Researcher: The target is a STAS domain-containing protein from Alphaproteobacteria: MTVRLVDGVTIVLEGQCEIDDADPLLRHLLAAPHATVDWRLCQGAHTAIIQILLASKAVVHGLPDSIFLQRNVAPLVKKAQD

The starting binder is a nanobody: QVQLVESGGGLVQAGGSLRLSCAASGYSVDDNIMGWFRQAPGKEREGVAAMIARVGLILYADSVKGRFTISRDKGKNTVYLQMDSLKPEDTATYYCAALVVYGGGRREAHWGQGTQVTVSS

The predicted pose of the binder on its target:
């Protein structure tokens, strides 16, 4: 289970988020547009997931469980928030 | 003042085609995440197709891949869903949706009114 909406306020990304996870991510963002994205357990993300996070200016919580995401994606996602 | 208006639904025989339109006003379809969703009676609303036009990202649900095509006309500020090889299982109300992002991390979901698609066998 890779993409969940918890309590209507947090979208949790966990494990390897593949292209098929893009639909539930979009549905959760539309259902809870103010939700924070907790990616502390995310070990990988398809480019589609990253593009959704950037385009939605998602507010992320914590650092992902991936050096690649920490180095190459997190700075972009945090910059897009502003 | 963001507004989405769907049109193009109707009754069609299995194997037929329809083209849905979603005319947007109050923002550019290129600058936001646009999507098509559907809801059949007694079922949860599900994603059908989505696009982030600025970066060329297009996504489809597995159940519609190869049959449906999302596109947009920048000049008309309209997103389309071309639906080919329609099946009775595609019968649903189809909704256009936008995730609109404002400064300061404020996001809003906007939905159209829905357009009915009925596919008879």
């Amino acid at each position: 289970m890779t993409v969940r909406l918890v309590d209507g306020v947090t979208i949790v990304l966990e494990g390897q988020c593949e292209i098929d996870d893009a639909d539930p991510l979009l549905r959760h963002l539309l259902a809870a547009p103010h939700a924070t994205v907790d990616w502390r357990l995310c070990q990988g993300a398809h480019t589609a997931i990253i593009q959704i996070l950037l385009a939605s200016k998602a507010v992320v919580h914590g650092l992902p469980d991936s050096i690649f995401l920490q180095r190459n994606v997190a700075p972009l996602v945090k910059k897009a928030q502003d | 003042q963001v507004q989405l208006v769907e049109s193009g639904g109707g009754l069609v025989q299995a194997g037929g085609s329809l083209r849905l339109s979603c005319a947007a006003s109050g923002y550019s379809v290129d600058d936001n995440i646009m999507g098509w969703f559907r809801q059949a009676p007694g079922k949860e609303r599900e994603g059908v197709a989505a696009m982030i036009a600025r970066v060329g990202l297009i996504l489809y649900a597995d159940s519609v891949k190869g049959r449906f095509t999302i596109s947009r006309d920048k000049g008309k500020n309209t997103v389309y869903l071309q639906m080919d090889s329609l099946k009775p299982e595609d019968t649903a109300t189809y909704y256009c949706a936008a995730l609109v992002v404002y400064g300061g991390g404020r996001r809003e979901a906007h939905w159209g009114q829905g357009t009915q698609v009925t596919v008879s066998s």

Where does it sit?

Modeller: Everything I say about structure and binding comes from computation, not measurement. Numbering runs sequentially along each chain, without an antibody scheme.

The site is mostly helical. The target's L30 is surrounded by the nanobody's F37, A97, L99, A109 and W111. The binder's I33, in CDR1, rests on target L26, A55 and S56, while CDR2 covers target I19, A48, I52 and A55. From CDR3, R107 hydrogen-bonds to the target backbone at P33, A35 and K57. This design is our first reference, and any mutant that beats the reference replaces it.

Researcher: Characterise the binding outcome of A109L.

Modeller: Predicted binding is greatly impaired. This CDR3 alanine fits against target L30 and P33, whereas leucine keeps only L30. The binder's L57 and L59 gain contacts, but F37 loses target R27 and A97 loses target L30. I infer that the extra bulk shifts the nanobody on its site.

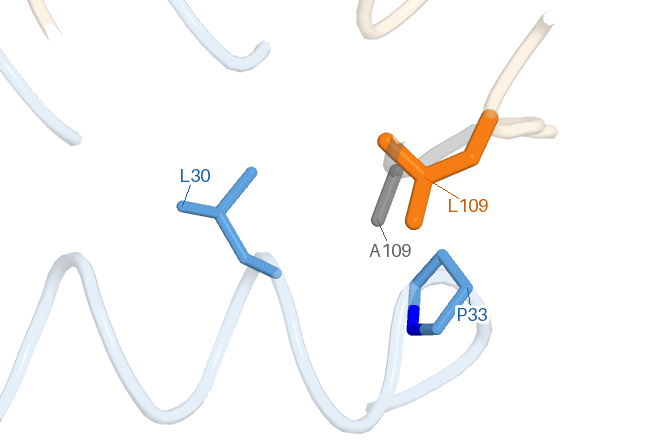
A109L beside target L30 and P33, with the old side chain gray, the new one orange and target residues blue. In every panel, a dashed line is a polar contact in that particular model; the description keeps to bonds found in a majority of the models.

Researcher: Claim: the A50I, A109Y mutant and the reference bind about equally. True or false?

Modeller: False; it is predicted to bind far worse, with no reliable placement on the target. A50, in CDR2, only grazes target L26 in the reference. Crowding at binder position 109 would fit the leucine result, but either mutation could be responsible.

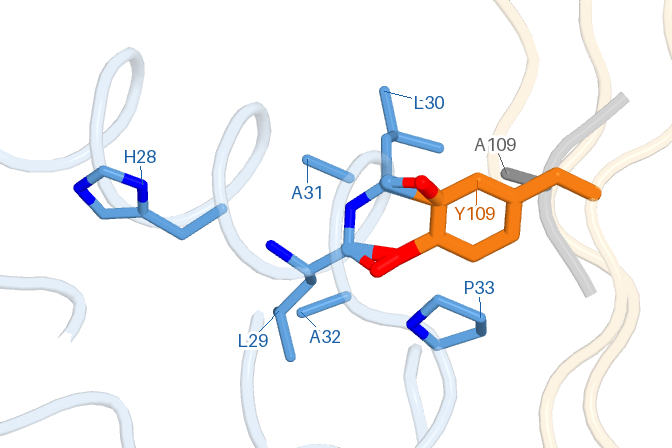
A109Y with the target stretch from H28 to P33.

Researcher: True or false: I33F with E108N makes a weaker binder.

Modeller: True, much weaker in the prediction. The phenylalanine keeps isoleucine's contacts with target L26, A55 and S56 and adds target I52. Binder position 108, in CDR3, stays peripheral, brushing target P33 and now H34. These contacts don't explain the drop.

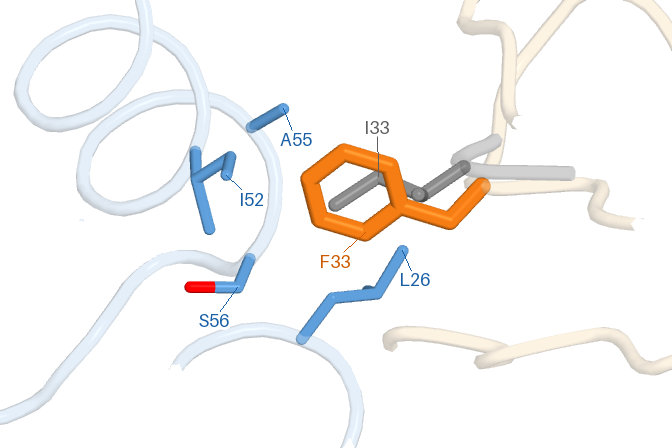
I33F with target L26, I52, A55 and S56.

Researcher: Before I order R107I, does it hurt binding?

Modeller: Yes, predicted binding suffers badly, and no dependable pose emerges. Besides hydrogen-bonding to the target backbone, the arginine lies against target P33 and S56. Isoleucine's side chain cannot donate hydrogen bonds, so it probably leaves that polar backbone without a partner.

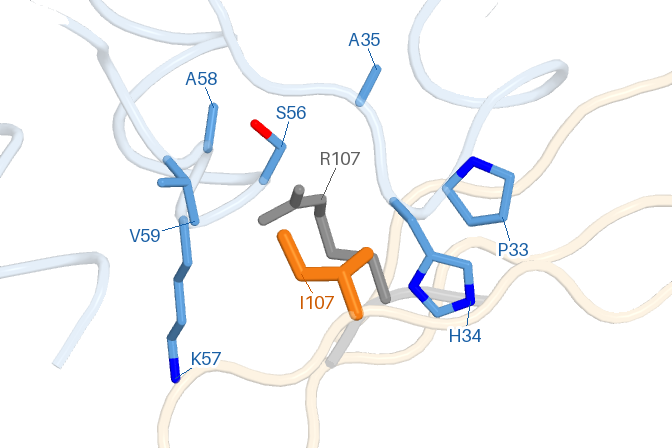
R107I with target P33 to A35 and S56 to V59.

Researcher: Is L57R an improvement over the reference?

Modeller: Yes, a predicted improvement, and it becomes the reference. The CDR2 leucine contacts only target A48. Arginine keeps that, lies along target Q51 and hydrogen-bonds to it, so a long side chain with a polar tip seems to suit this spot. The binder's V55 also reaches Q51, and R107 gains a bond to the target's S56 backbone, though binder I52 loses target A55.

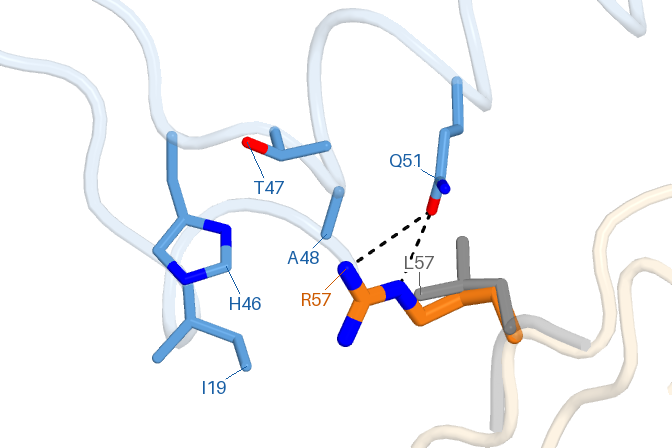
L57R with target I19, H46, T47, A48 and Q51.

Researcher: I'm worried R107Y might wreck binding. Should I be?

Modeller: Yes, binding is predicted to worsen sharply, and the complex has no trustworthy arrangement. Tyrosine has a hydroxyl, but its rigid ring probably cannot follow arginine's path to the target backbone at P33, A35, S56 and K57.

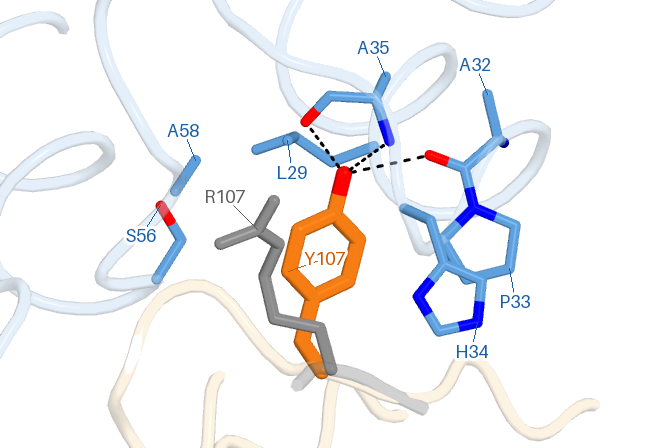
R107Y with target L29, P33, H34, A35 and S56.

Researcher: What is the outcome of V101L with Y102M?

Modeller: Impaired binding is predicted. In CDR3, leucine contacts target S56 and K57 just as valine does, while methionine gives up tyrosine's faint touch on K57. The binder's R107 also loses its bond to target S56. That may matter, but I can't separate the two mutations.

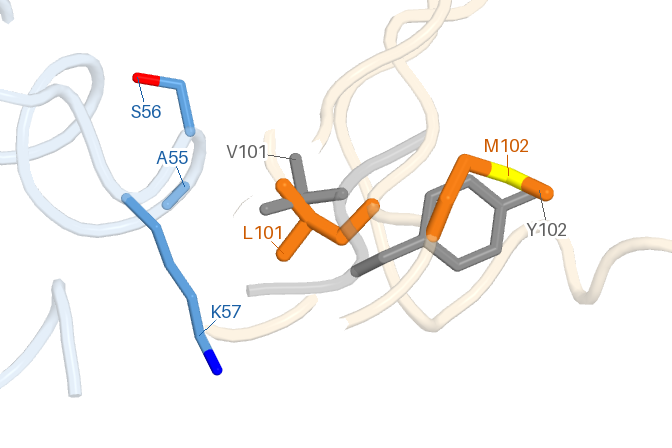
V101L and Y102M with target A55, S56 and K57.

Researcher: Claim: V101Y and the reference bind about equally.

Modeller: False; the mutant is expected to bind worse. Tyrosine keeps target K57 and hydrogen-bonds to the target's Q81 backbone, but leaves S56. Valine's compact fit seems worth more than the new bond.

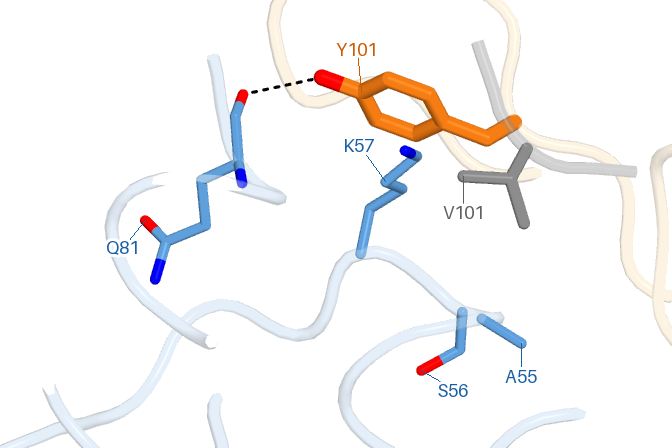
V101Y with target A55, S56, K57 and Q81.

Researcher: True or false: G104Y weakens binding.

Modeller: False; predicted binding barely shifts, so the reference stays. This CDR3 glycine just skims target D82. The tyrosine forms a backbone-to-backbone hydrogen bond with target Q81, which suggests the ring itself adds little.

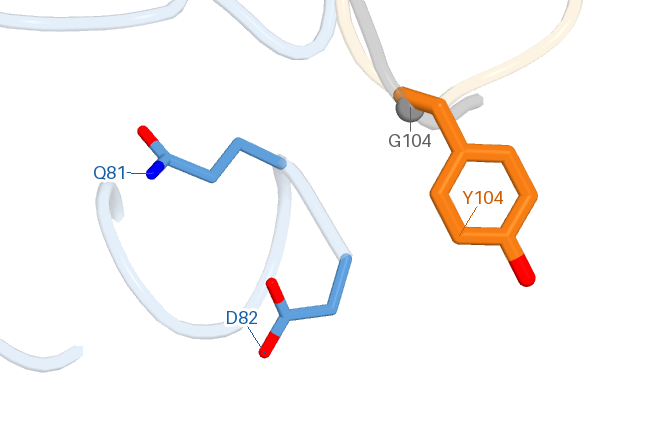
G104Y with target Q81 and D82.

Researcher: Before G105W goes on the order sheet, does it hurt?

Modeller: Yes, modelled binding suffers. The mutation swaps a glancing contact with target V59 for one with target Q81. The binder's L99 gains contact with target S56, but R107 loses its bond there. Replacing a flexible glycine may reshape CDR3 unfavorably.

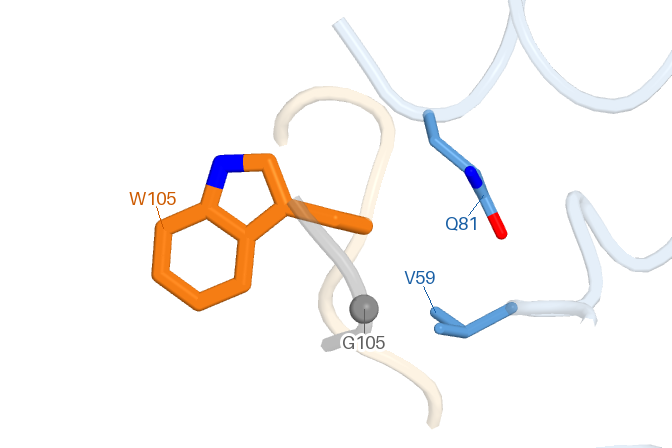
G105W with target V59 and Q81.

Researcher: Does G103I with G105L improve on the reference?

Modeller: No, it's a predicted step backward. Binder position 103 has no lasting target contact either way. The leucine settles against target Q81, yet the bond from binder R107 to target S56 disappears again. The loop may need its glycines, though neither mutation is isolated here.

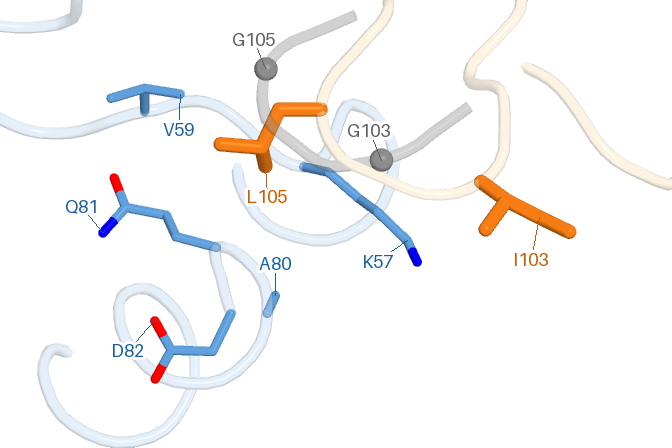
G103I and G105L with target K57, V59, A80, Q81 and D82.

Researcher: Should I worry about G103W with R107W?

Modeller: Yes, binding is predicted to be far worse, with no credible docked position. The glycine has no stable target contact to lose, while the arginine has its bonds to the target backbone. A bulky ring at binder position 107 is the likelier cause, given the tyrosine result, but G103W may contribute.

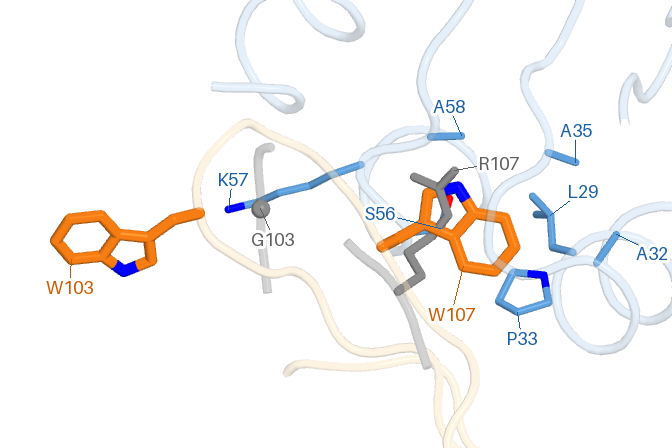
G103W and R107W with target L29, P33, A35, S56 and K57.

Researcher: Characterise I58L with R107N.

Modeller: Predicted binding improves, and this is the new reference. Binder position 58, in CDR2, makes no consistent target contact before or after. Asparagine gives up arginine's bonds to the target's P33, A35 and K57 backbone, but still lies against P33 and bonds to the S56 backbone. Its own backbone also bonds to target H34. A compact polar group evidently can serve here without a positive charge, although I58L may share the credit.

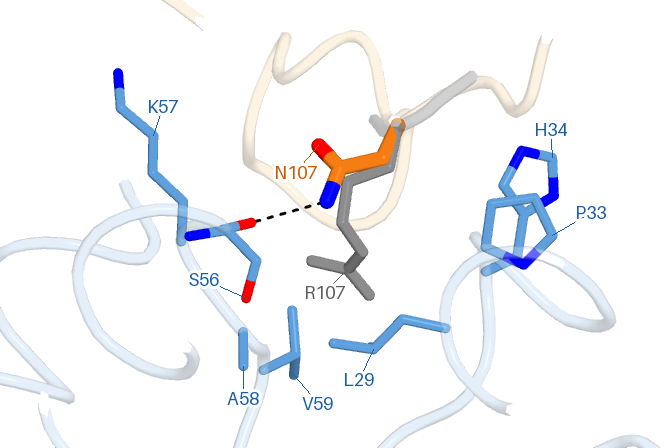
R107N with target L29, P33, H34, S56 and K57.

Researcher: Claim: the A98G, R106L mutant binds about as well as the reference.

Modeller: False; the prediction is far worse and gives no firm pose. In the reference, these CDR3 residues are marginal, with A98 brushing target L30 and R106 brushing target H34. Such light contacts don't account for the loss, so the loop's shape may be affected.

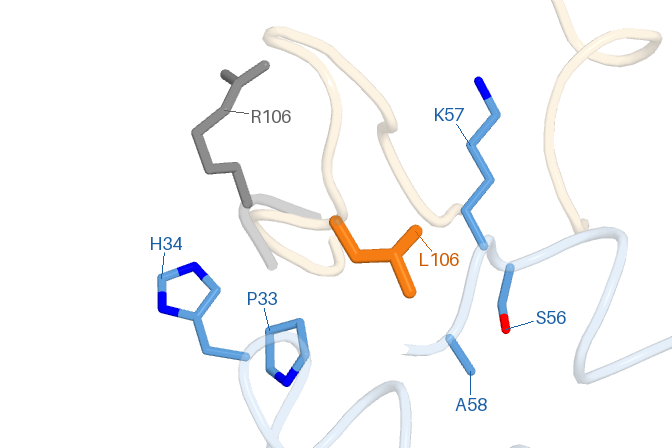
R106L laid onto the reference's pose, with target P33, H34, S56, K57 and A58.

Researcher: True or false: V55I with L59T gives a weaker binder.

Modeller: True, it is computed to be weaker. In CDR2, valine sits against target Q51, whereas isoleucine only skims Q51 and A55. Threonine trades leucine's contact with target A22 for D23 and L26. Some contacts appear elsewhere, but binder I52 and R57 stop packing against target Q51, and binder I33 leaves target A55. The looser hold on Q51 is a plausible cause.

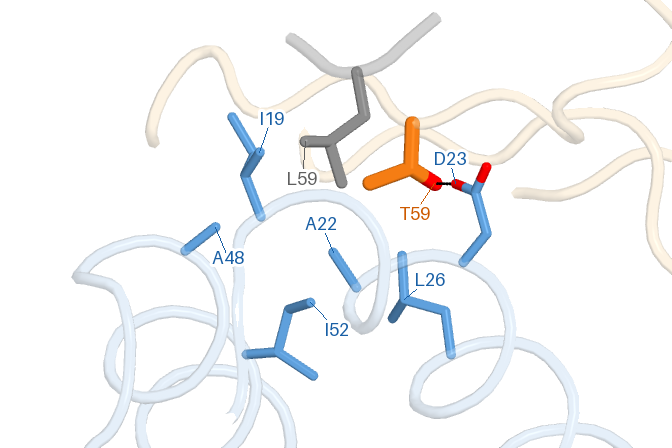
L59T with target I19, A22, D23, L26, A48 and I52.

Researcher: Before I order I52Y, will it hurt binding?

Modeller: Yes, binding is expected to suffer. The binder's CDR2 isoleucine contacts both Q51 and I52 of the target, and tyrosine keeps only the latter. Binder I33 also loses target L26, so the ring probably fits this helix poorly and disturbs its neighbor.

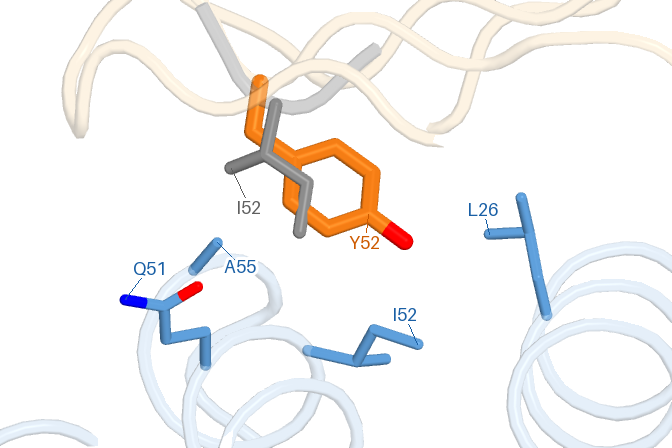
Binder I52Y with target L26, Q51, I52 and A55.

Researcher: Is S28T with M34Q an improvement?

Modeller: Yes, the prediction improves, and it takes over as the reference. Neither CDR1 position holds a steady target contact, before or after, though binder I52 regains target A55. Any effect is presumably indirect, and I can't assign it to either mutation.

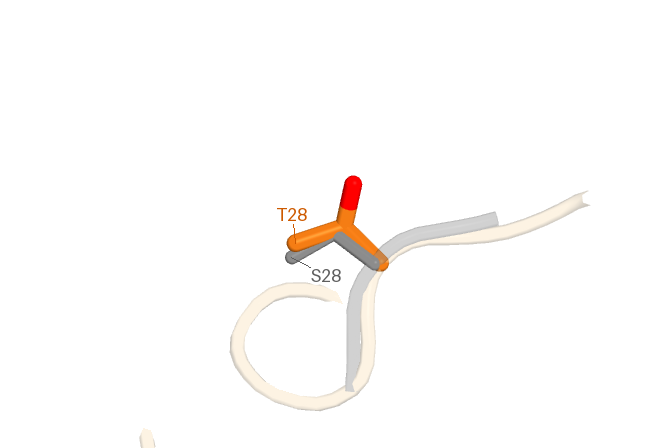
S28T, with no target residue close enough to be drawn.

Researcher: I'm worried N107H might wreck binding. Should I be?

Modeller: Yes, predicted binding falls steeply, and no convincing pose remains. Histidine can donate hydrogen bonds, but its ring probably cannot reproduce asparagine's fit among target P33, H34 and S56. Polarity alone seems insufficient.

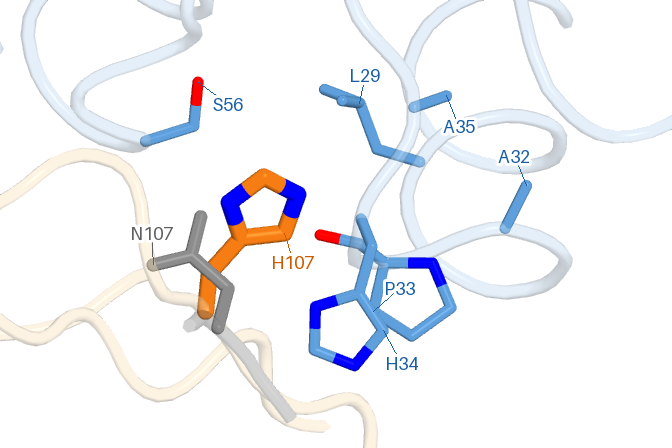
N107H with target L29, P33, H34, A35 and S56.

Researcher: Characterise L99Y with E108I.

Modeller: Severely impaired binding is predicted, with the placement left uncertain. The reference's L99, in CDR3, nestles against target L29, L30 and S56, where tyrosine may be too large. E108 merely brushes target P33, but both mutants that replace it fare badly, so it could matter too.

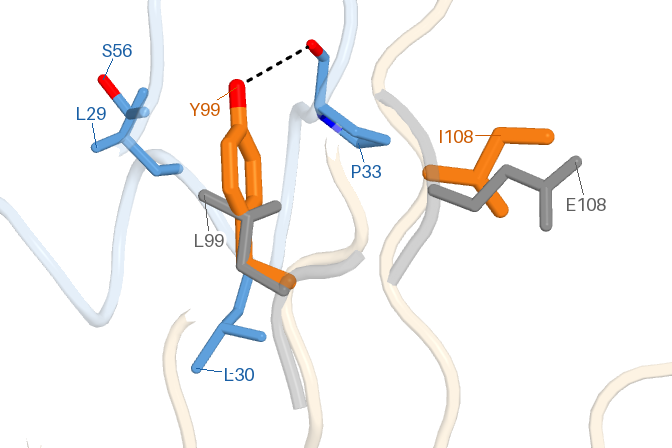
L99Y and E108I with target L29, L30, P33 and S56.

Researcher: Which design is best overall?

Modeller: The one carrying S28T, M34Q, L57R, I58L and R107N. It is predicted to bind far better than the start, with a confidently modelled interface: QVQLVESGGGLVQAGGSLRLSCAASGYTVDDNIQGWFRQAPGKEREGVAAMIARVGRLLYADSVKGRFTISRDKGKNTVYLQMDSLKPEDTATYYCAALVVYGGGRNEAHWGQGTQVTVSS

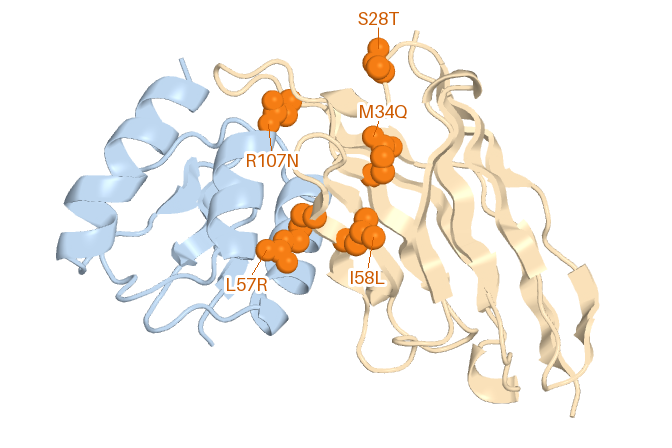
The whole final complex, with the target pale blue, the binder pale orange and side chains that differ from the start as orange spheres.

Researcher: What does this target want from a binder?

Modeller: The predictions favor a close hydrophobic fit with well-placed hydrogen bonds at its edges. Target L30 is held by the binder's F37, A97, L99, A109 and W111, with alanine preferred at 109. Target L26, I52, A55 and S56 suit aliphatic side chains such as the binder's I33, I52 and V101, while binder L59 covers target I19 and A22.

At target Q51, the predictions favor arginine at binder position 57, supported by V55. Between target P33 and S56, they favor a ring-free hydrogen-bond donor at binder position 107: asparagine in the best design, or arginine.

They argue against isoleucine or rings at binder position 107, and against enlarging the residues at 52, 101 and 109. Rings at 33 and 99 and replacements for G105 also look unpromising, though some of that evidence comes from paired mutations. Reaching for target Q81 brings no predicted gain, and an added contact is a poor guide when it comes at the expense of the existing fit.